The target is a universal stress protein from unclassified Methanomassiliicoccales.

Target sequence: MTLDDLKPLKLLVAVDGSMGSVKAVQKAAELAKDAVAHEVVIIHVMEMREFPSLISDAYDESKEARAKAVLDDMTEVANSAGIEVKAVLLKGHPVQSVLDYADIFKPNMILVGSRGMNPAKNVILGSVSSAISKKAKCPVLIVRSD

Starting minibinder: SFSEEEKEEIKEEFKKIIKKKGLENIVTEKQTEELVFLVAYDTETPEDAIEFGEETLQKIKEKNQ

Predicted complex (target, then binder):
């Protein structure tokens, strides 16, 4: 058996910039470091809306810049935790976009935070995280921020 | 998400920013209200909404220089 016969641990981390996302990236780094080989992808989905806009492309550009900043921040979290990652920005429906990417990437595990950007409303599990866990074809690790 | 009072505060801040950046003749009242709607949808605090809106208005300024 050669090293090429060993399949990498493939991890997909869905992030939104929240503390839950930070913890999910850190957990992915822990798992990846324990593996003989790993491939970690961090994905952020920029939610698209089909509403008419009276504002020009400037809003879409600002929104995309903020989305790229989320990925850059999460990449730095991963690097600080001692791993290299691939950062992927998708545009579309948050849940379906993650699932569609997973169908191509075929991760061994998807990691998500338990809640999104504002957890102060006694929500134990956010709707995006819940839907991903219900529909994914692989194990989903829901990482708590508290 | 945001209360109507919070949306009005955000709108008034955008009017100040529009004036400060010299955009009164470029950004209409309706576009200001649209921007409030968009940031309210995409953010969770008034402070972030104002910051997001200012970033958008700055890009509009840069495109019209």
């Amino acid at each position: 058996m050669t090293l090429d016969d060993l399949k990498p641990l493939k991890l997909l981390v869905a992030v939104d910039g929240s503390m839950g996302s930070v913890k999910a990236v850190q957990k992915a780094a822990e798992l990846a470091k324990d593996a003989v080989a790993h491939e970690v992808v961090i994905i952020h989905v920029m939610e698209m809306r089909e509403f008419p806009s009276l504002i020009s492309d400037a809003y879409d550009e600002s929104k995309e810049a903020r989305a790229k900043a989320v990925l850059d921040d999460m990449t730095e979290v991963a690097n600080s935790a001692g791993i290299e990652v691939k950062a992927v920005l998708l545009k579309g429906h948050p849940v379906q976009s993650v699932l569609d990417y997973a169908d191509i990437f075929k991760p061994n595990m998807i990691l998500v935070g338990s809640r999104g950007m504002n957890p102060a409303k006694n929500v134990i599990l956010g709707s995006v995280s819940s839907a991903i866990s219900k529909k994914a074809k692989c194990p989903v690790l829901i990482v708590r921020s508290d | 998400s945001f209360s109507e009072e919070e949306k009005e505060e955000i709108k008034e801040e955008f009017k100040k920013i529009i004036k400060k950046k010299g955009l009164e003749n470029i950004v209409t009242e309706k576009q200001t209200e649209e921007l409030v709607f968009l940031v309210a949808y995409d953010t969770e605090t008034p402070e972030d909404a104002i910051e997001f809106g200012e970033e958008t208005l700055q890009k509009i300024k840069e495109k019209n220089q």

All structures and outcomes here were computed, with each effect judged by comparing predicted interfaces, and nothing was measured.

## Mutant 1

With binder Val39 to Glu and Thr56 to Gln, predicted binding was severely impaired. Val39 in helix 2 had grazed target Tyr59, and Thr56 in helix 3 had packed against target Ala58 and Tyr59. The mutant could not be placed reliably, perhaps because long polar side chains suit that nonpolar patch poorly.

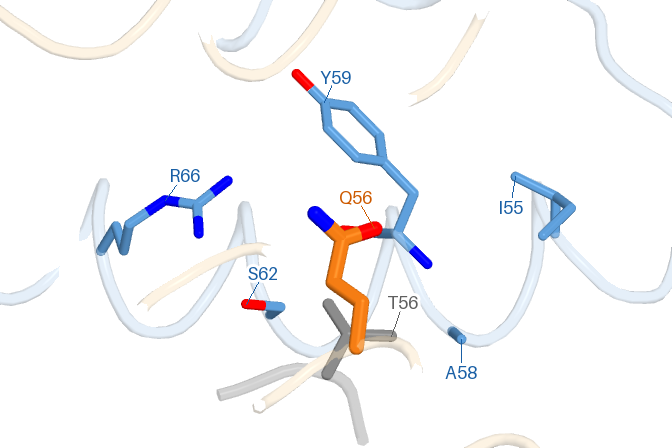
Thr56 to Gln near target Ala58 and Tyr59, with the old side chain gray, the new one orange and target residues blue. The close-ups each come from a single predicted structure, whose polar contacts are dashed; the text counts only contacts that most of the models share.

## Mutant 2

Glu34 to Arg, Leu38 to Ile, Glu44 to Ile and Phe52 to Leu made the binder stick far less tightly in the model, with no dependable binding mode. In the parent, Glu34 had rested on target Ile55, Leu38 on target Tyr59, and the loop residue Glu44 had brushed target Met117 and Asn118. Phe52 in helix 3 had covered target Tyr59, Ser62, Lys63 and Arg66, so losing its broad ring was one plausible cause.

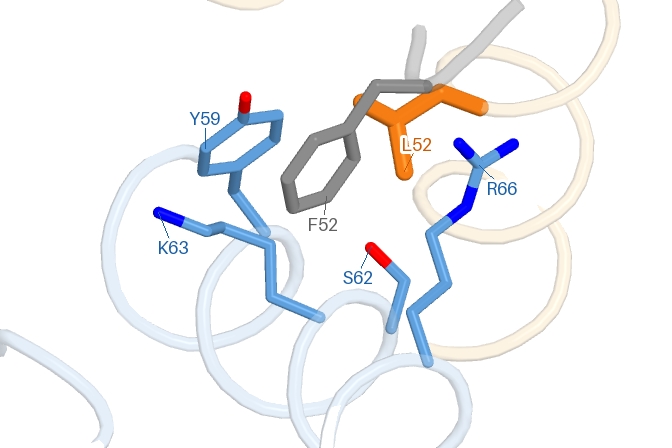
Phe52 to Leu beside target Tyr59, Ser62, Lys63 and Arg66.

## Mutant 3

Val27 to Ile, Gln31 to Asn and Leu38 to His seemed to help predicted binding, and this mutant became the parent. In helix 2, His38 kept leucine's packing and backbone hydrogen bond with target Tyr59, while adding a hydrogen bond to target Arg49 and packing on Phe51. A ring that is both flat and polar plausibly suited those neighbors.

Asn31 still touched target Ile55, but also reached Leu54 and hydrogen-bonded to Ser53. In the preceding loop, Ile27 lightly met target Leu54 and Ile55, where valine had made no lasting contact. Binder Glu34 lost its packing on Ile55. No single replacement could be credited.

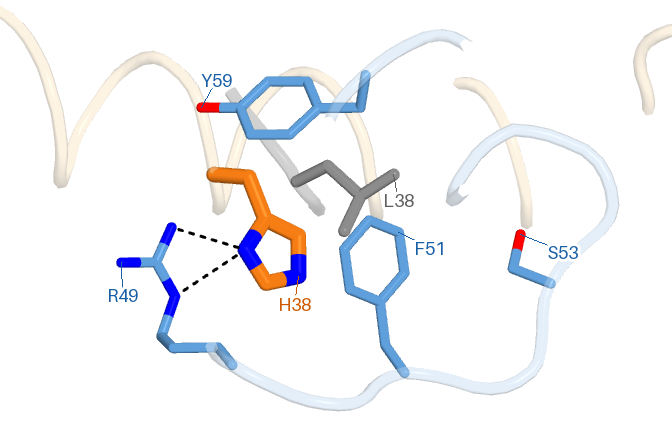
Leu38 to His among target Arg49, Phe51, Ser53 and Tyr59.

## Mutant 4

The binder bearing Val39 to Ser, Tyr41 to Phe and Phe52 to Tyr was predicted to stick far worse than the parent. Val39 had packed on target Tyr59, Tyr41 on target Arg49, and Phe52 along the target helix from Tyr59 to Arg66. No convincing complex emerged. Hydroxyl groups at 39 and 52 may have disturbed the packing around Tyr59.

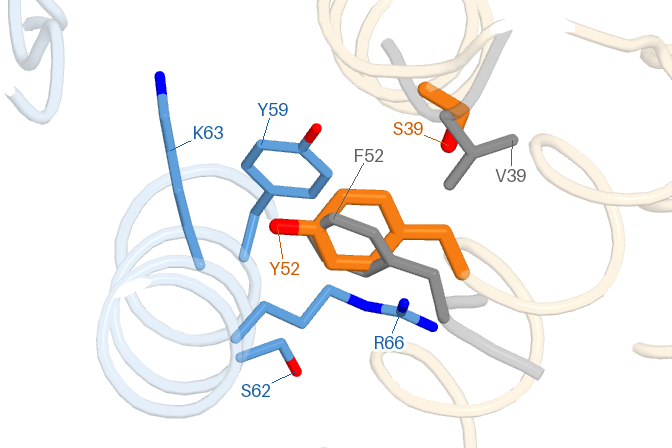
Phe52 to Tyr and Val39 to Ser around target Tyr59, Ser62, Lys63 and Arg66.

## Mutant 5

Asp42 to Glu with Lys59 to Glu amounted to a major downgrade in predicted binding and left the pose uncertain. Asp42 in helix 2 had formed salt bridges with target Arg49 and Lys63 and a hydrogen bond to Tyr59, a network that an extra methylene could have misaligned. Binder Lys59 in helix 3 had lain against target Glu61 and Ser62, where a negative charge risked repulsion.

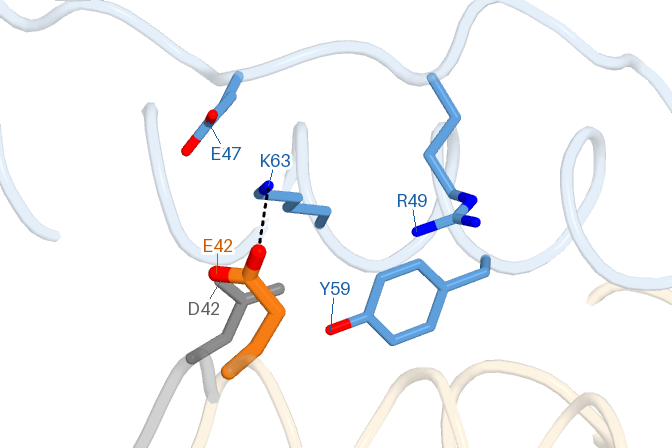
Asp42 to Glu beside target Glu47, Arg49, Tyr59 and Lys63.

## Mutant 6

Under Tyr41 to Phe, Thr43 to Ser and Ile60 to Glu, modelled binding was badly impaired. The binder shifted, and its Asn31 came away from target Ile55. Ile60 in helix 3 had packed on target Ile55 and Ala58, whereas Glu60 kept only Ile55, probably a poor partner for a carboxylate. Phe41 only skimmed target Arg49. In the loop, Ser43 kept threonine's faint contact with target Asn118 but not with Arg66.

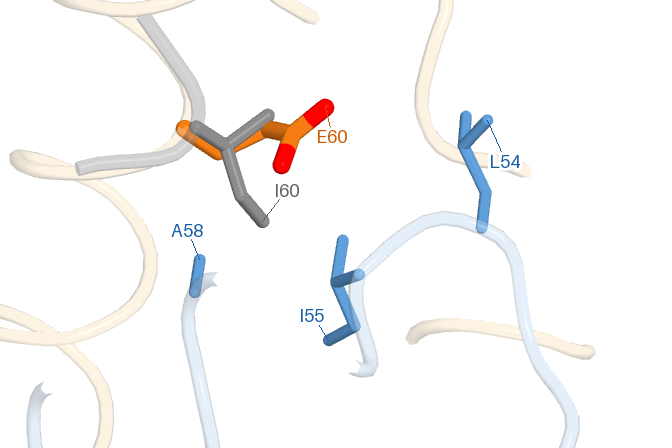
Ile60 to Glu near target Leu54, Ile55 and Ala58.

## Mutant 7

Put simply, Asp42 to Ala and Glu44 to Gln made the binder's predicted grip much weaker. Glu44 had packed on target Met117, and Asp42 had tied together target Arg49, Tyr59 and Lys63. The model found no trustworthy pose. Alanine can supply neither the charge nor the hydrogen bond, which made it the likelier culprit.

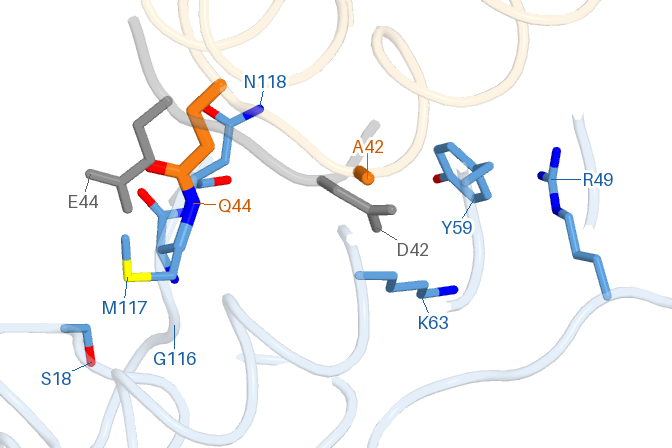
Glu44 to Gln and Asp42 to Ala with target Arg49, Tyr59, Lys63, Met117 and Asn118.

## Mutant 8

Glu51 to Ala and Phe52 to Ile, both in helix 3, seemed to hurt predicted binding greatly, leaving the binder without a settled position. Glu51 had only brushed target Arg66. Suspicion therefore fell on position 52, where a short, branched side chain probably could not cover the surface the ring had.

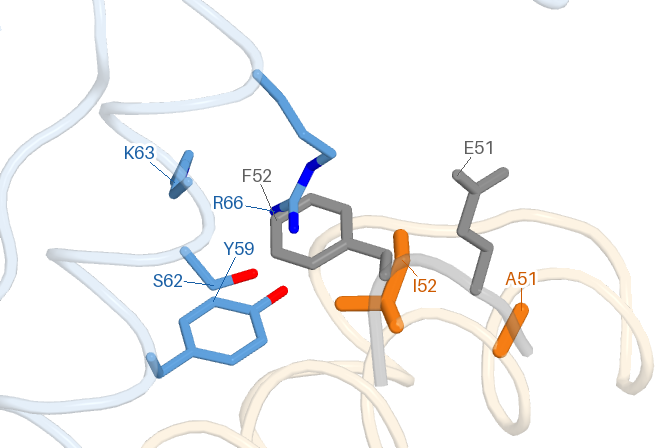
Phe52 to Ile and Glu51 to Ala facing target Tyr59, Ser62, Lys63 and Arg66.

## Mutant 9

Carrying Glu51 to Asp and Phe52 to Tyr, the binder was expected to stick much worse than the parent. Asp51 still grazed target Arg66, and Tyr52 kept target Tyr59, Ser62 and Arg66 but lost Lys63. Binder His38 left target Phe51 and binder Tyr41 left Arg49, although Glu34 gained packing on target Ile55 and Ile60 on Leu54. The added hydroxyl may have nudged the interface out of register.

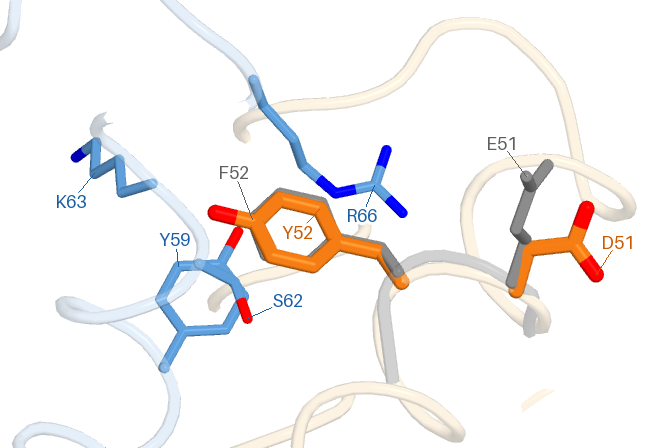
Phe52 to Tyr and Glu51 to Asp against target Tyr59, Ser62, Lys63 and Arg66.

## Mutant 10

Glu44 to Ala with Glu55 to Asp counted as an upgrade to predicted binding, and both were carried forward. Ala44 packed on target Met117 as glutamate had. Asp55 in helix 3 kept the hydrogen bond to target Ser62 but gave up the salt bridge to Arg66.

The gains appeared elsewhere: binder Val39 made a backbone hydrogen bond with target Tyr59, Asp42 packed on target Lys63, and binder Lys63 reached target Ala58. The shorter side chains may have let the helices settle closer.

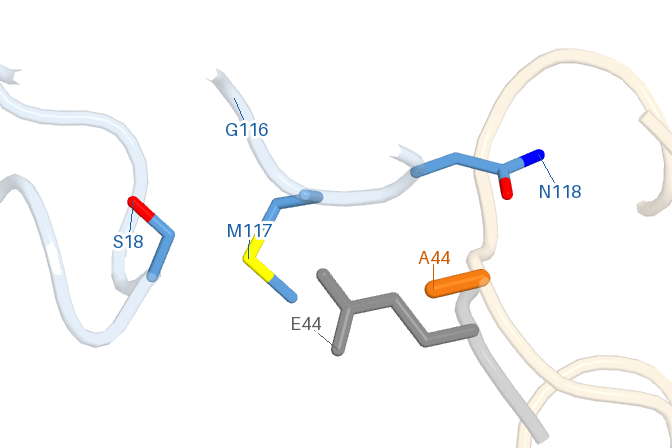
Glu44 to Ala near target Ser18, Gly116, Met117 and Asn118.

## Mutant 11

With Ile27 to Arg and Phe52 to Ala, computed binding was heavily impaired, and no reliable complex formed. Arginine put a charge where Ile27 had lightly touched target Leu54 and Ile55. Alanine removed the ring spanning target Tyr59 to Arg66, presumably the greater loss.

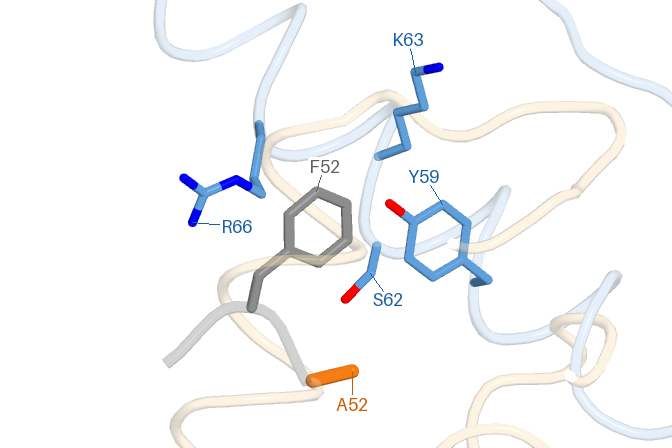
Phe52 to Ala, overlaid on the parent's pose, with target Tyr59, Ser62, Lys63 and Arg66.

## Mutant 12

Asn31 to His, Glu34 to Tyr and His38 to Ser, all in helix 2, made the binder stick far less tightly in the prediction. His31 packed on target Leu54 and Ile55 as before. Tyr34 reached target Phe51 but lost the hydrogen bond that Glu34 by then made to target Ser53. Ser38 kept the Tyr59 contacts yet seemed too small to reach target Arg49 or Phe51. Binder Val39 also lost its backbone hydrogen bond.

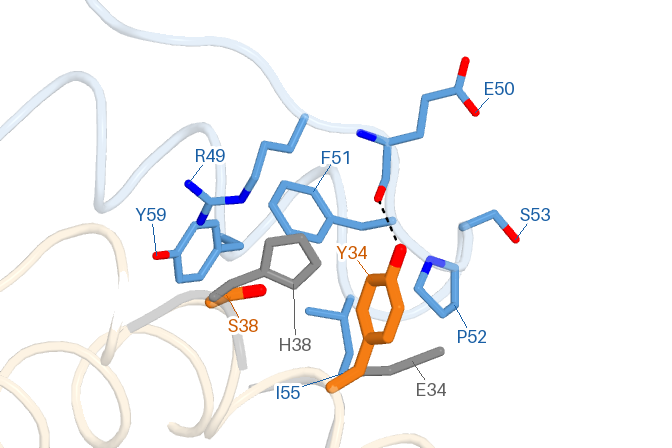
His38 to Ser and Glu34 to Tyr near target Arg49, Phe51, Ser53 and Tyr59.

## Mutant 13

Ile26 to Leu, Thr32 to Val, Thr56 to Val and Lys59 to Arg appeared to help predicted binding, giving a new parent. In the loop, Leu26 packed on target Leu54, which isoleucine had only grazed. Val56 kept the contacts with target Ala58 and Tyr59, and swapping a hydroxyl for a methyl plausibly suited that nonpolar spot. Arg59 lay on target Glu61 and Ser62 like lysine, while position 32 stayed clear of the target. The individual contributions remained unresolved.

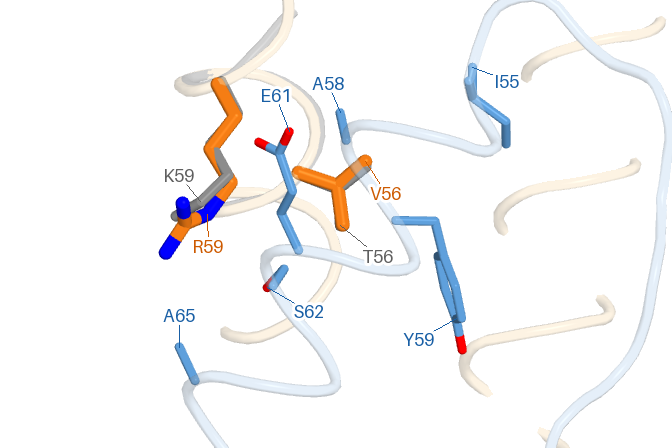
Thr56 to Val and Lys59 to Arg along target Ala58, Tyr59, Glu61 and Ser62.

## Mutant 14

The binder with Glu34 to Leu and Lys63 to Arg was predicted to stick worse than the parent. Leu34 could not hydrogen-bond to target Ser53, and binder Asn31 slipped off target Leu54. In helix 3, Arg63 kept the salt bridge with target Glu61 but packed on Asp57 instead of Ala58. A new salt bridge from binder Arg59 to Glu61 apparently did not compensate.

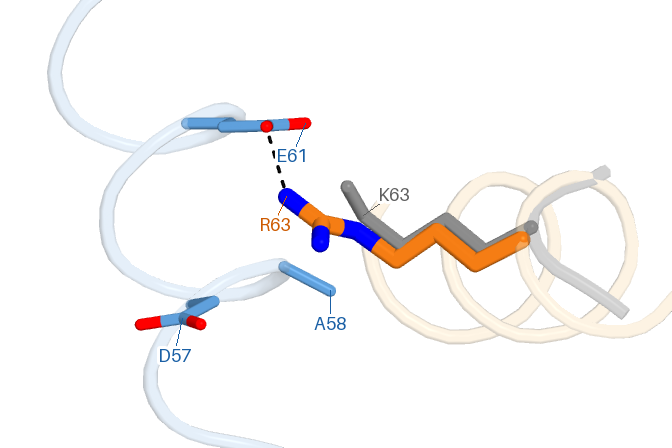
Lys63 to Arg beside target Asp57, Ala58 and Glu61.

## Mutant 15

Asp55 to Glu and Arg59 to Lys, both returns to starting residues, were a downgrade to modelled binding. Glu55 regained the salt bridge to target Arg66 but lost the hydrogen bond to Ser62. Lys59 kept target Glu61 and Ser62 and added Ala58. These contacts did not clearly explain the drop, though it fitted a preference for the shorter acid at 55.

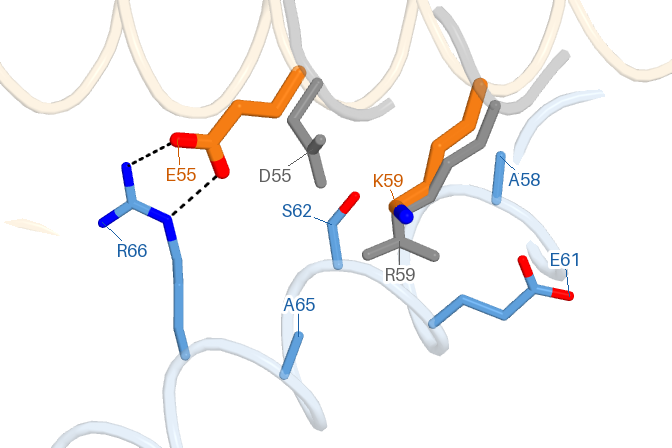
Arg59 to Lys and Asp55 to Glu near target Ala58, Glu61, Ser62 and Arg66.

## Mutant 16

Under Pro46 to Asp, Phe52 to Ile and Asp55 to Glu, predicted binding was sharply impaired, with no credible pose. Pro46 in helix 3 had made no steady target contact, while Asp55 had hydrogen-bonded to target Ser62. Glu55 had been compatible with a defined complex before, so the lost Phe52 ring was again the main suspect, although removing proline could have affected the fold.

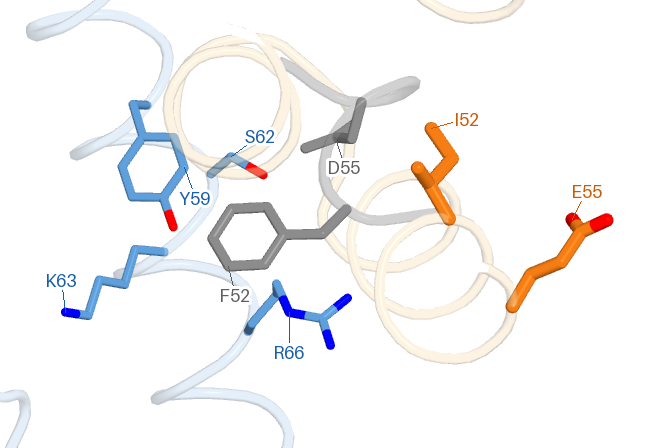
Phe52 to Ile and Asp55 to Glu, overlaid on the parent's pose, with target Tyr59, Ser62, Lys63 and Arg66.

## What the predictions favored

The best design was mutant 13, which also carried the replacements from mutants 3 and 10. It had a confidently modelled interface and far better predicted binding than the start.

Final sequence: SFSEEEKEEIKEEFKKIIKKKGLENLITEKNVEELVFHVAYDTATPEDAIEFGEDVLQRIKEKNQ

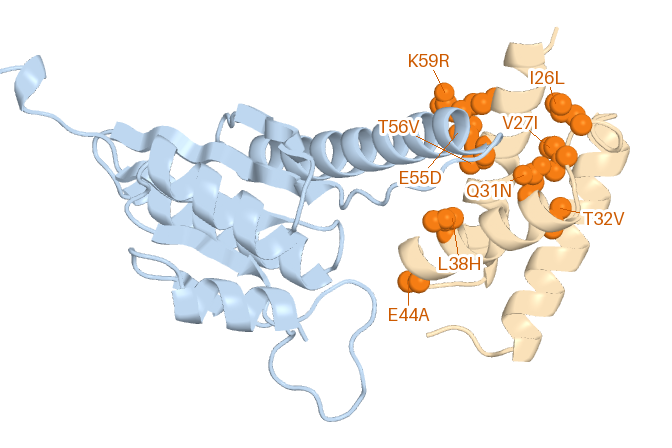
The final complex, with the target pale blue, the binder pale orange and side chains that differ from the start as orange spheres.

Replacements always came in groups, so these preferences are inferences. The predictions favored a binder built around target Tyr59, with nonpolar Leu35, Val39 and Val56 against it and Phe52 spanning it and the neighboring helix surface. They also favored Asp42 for its short reach to target Arg49 and Lys63, His38 for combining ring packing with hydrogen bonding, and Tyr41 against Arg49.

Around that core, the target's Leu54, Ile55 and Ala58 were best met by aliphatic residues such as binder Leu26 and Ile60. Its polar groups paired with Glu34 (target Ser53), Asp55 (Ser62), Asp48 (Arg66) and the basic Arg59 and Lys63 (Glu61).

The things to avoid were replacing Phe52 or Asp42, even conservatively, shrinking His38, and putting polar or charged groups at binder positions 39 and 60 or a long polar one at 56. Every mutant that did so had much weaker predicted binding.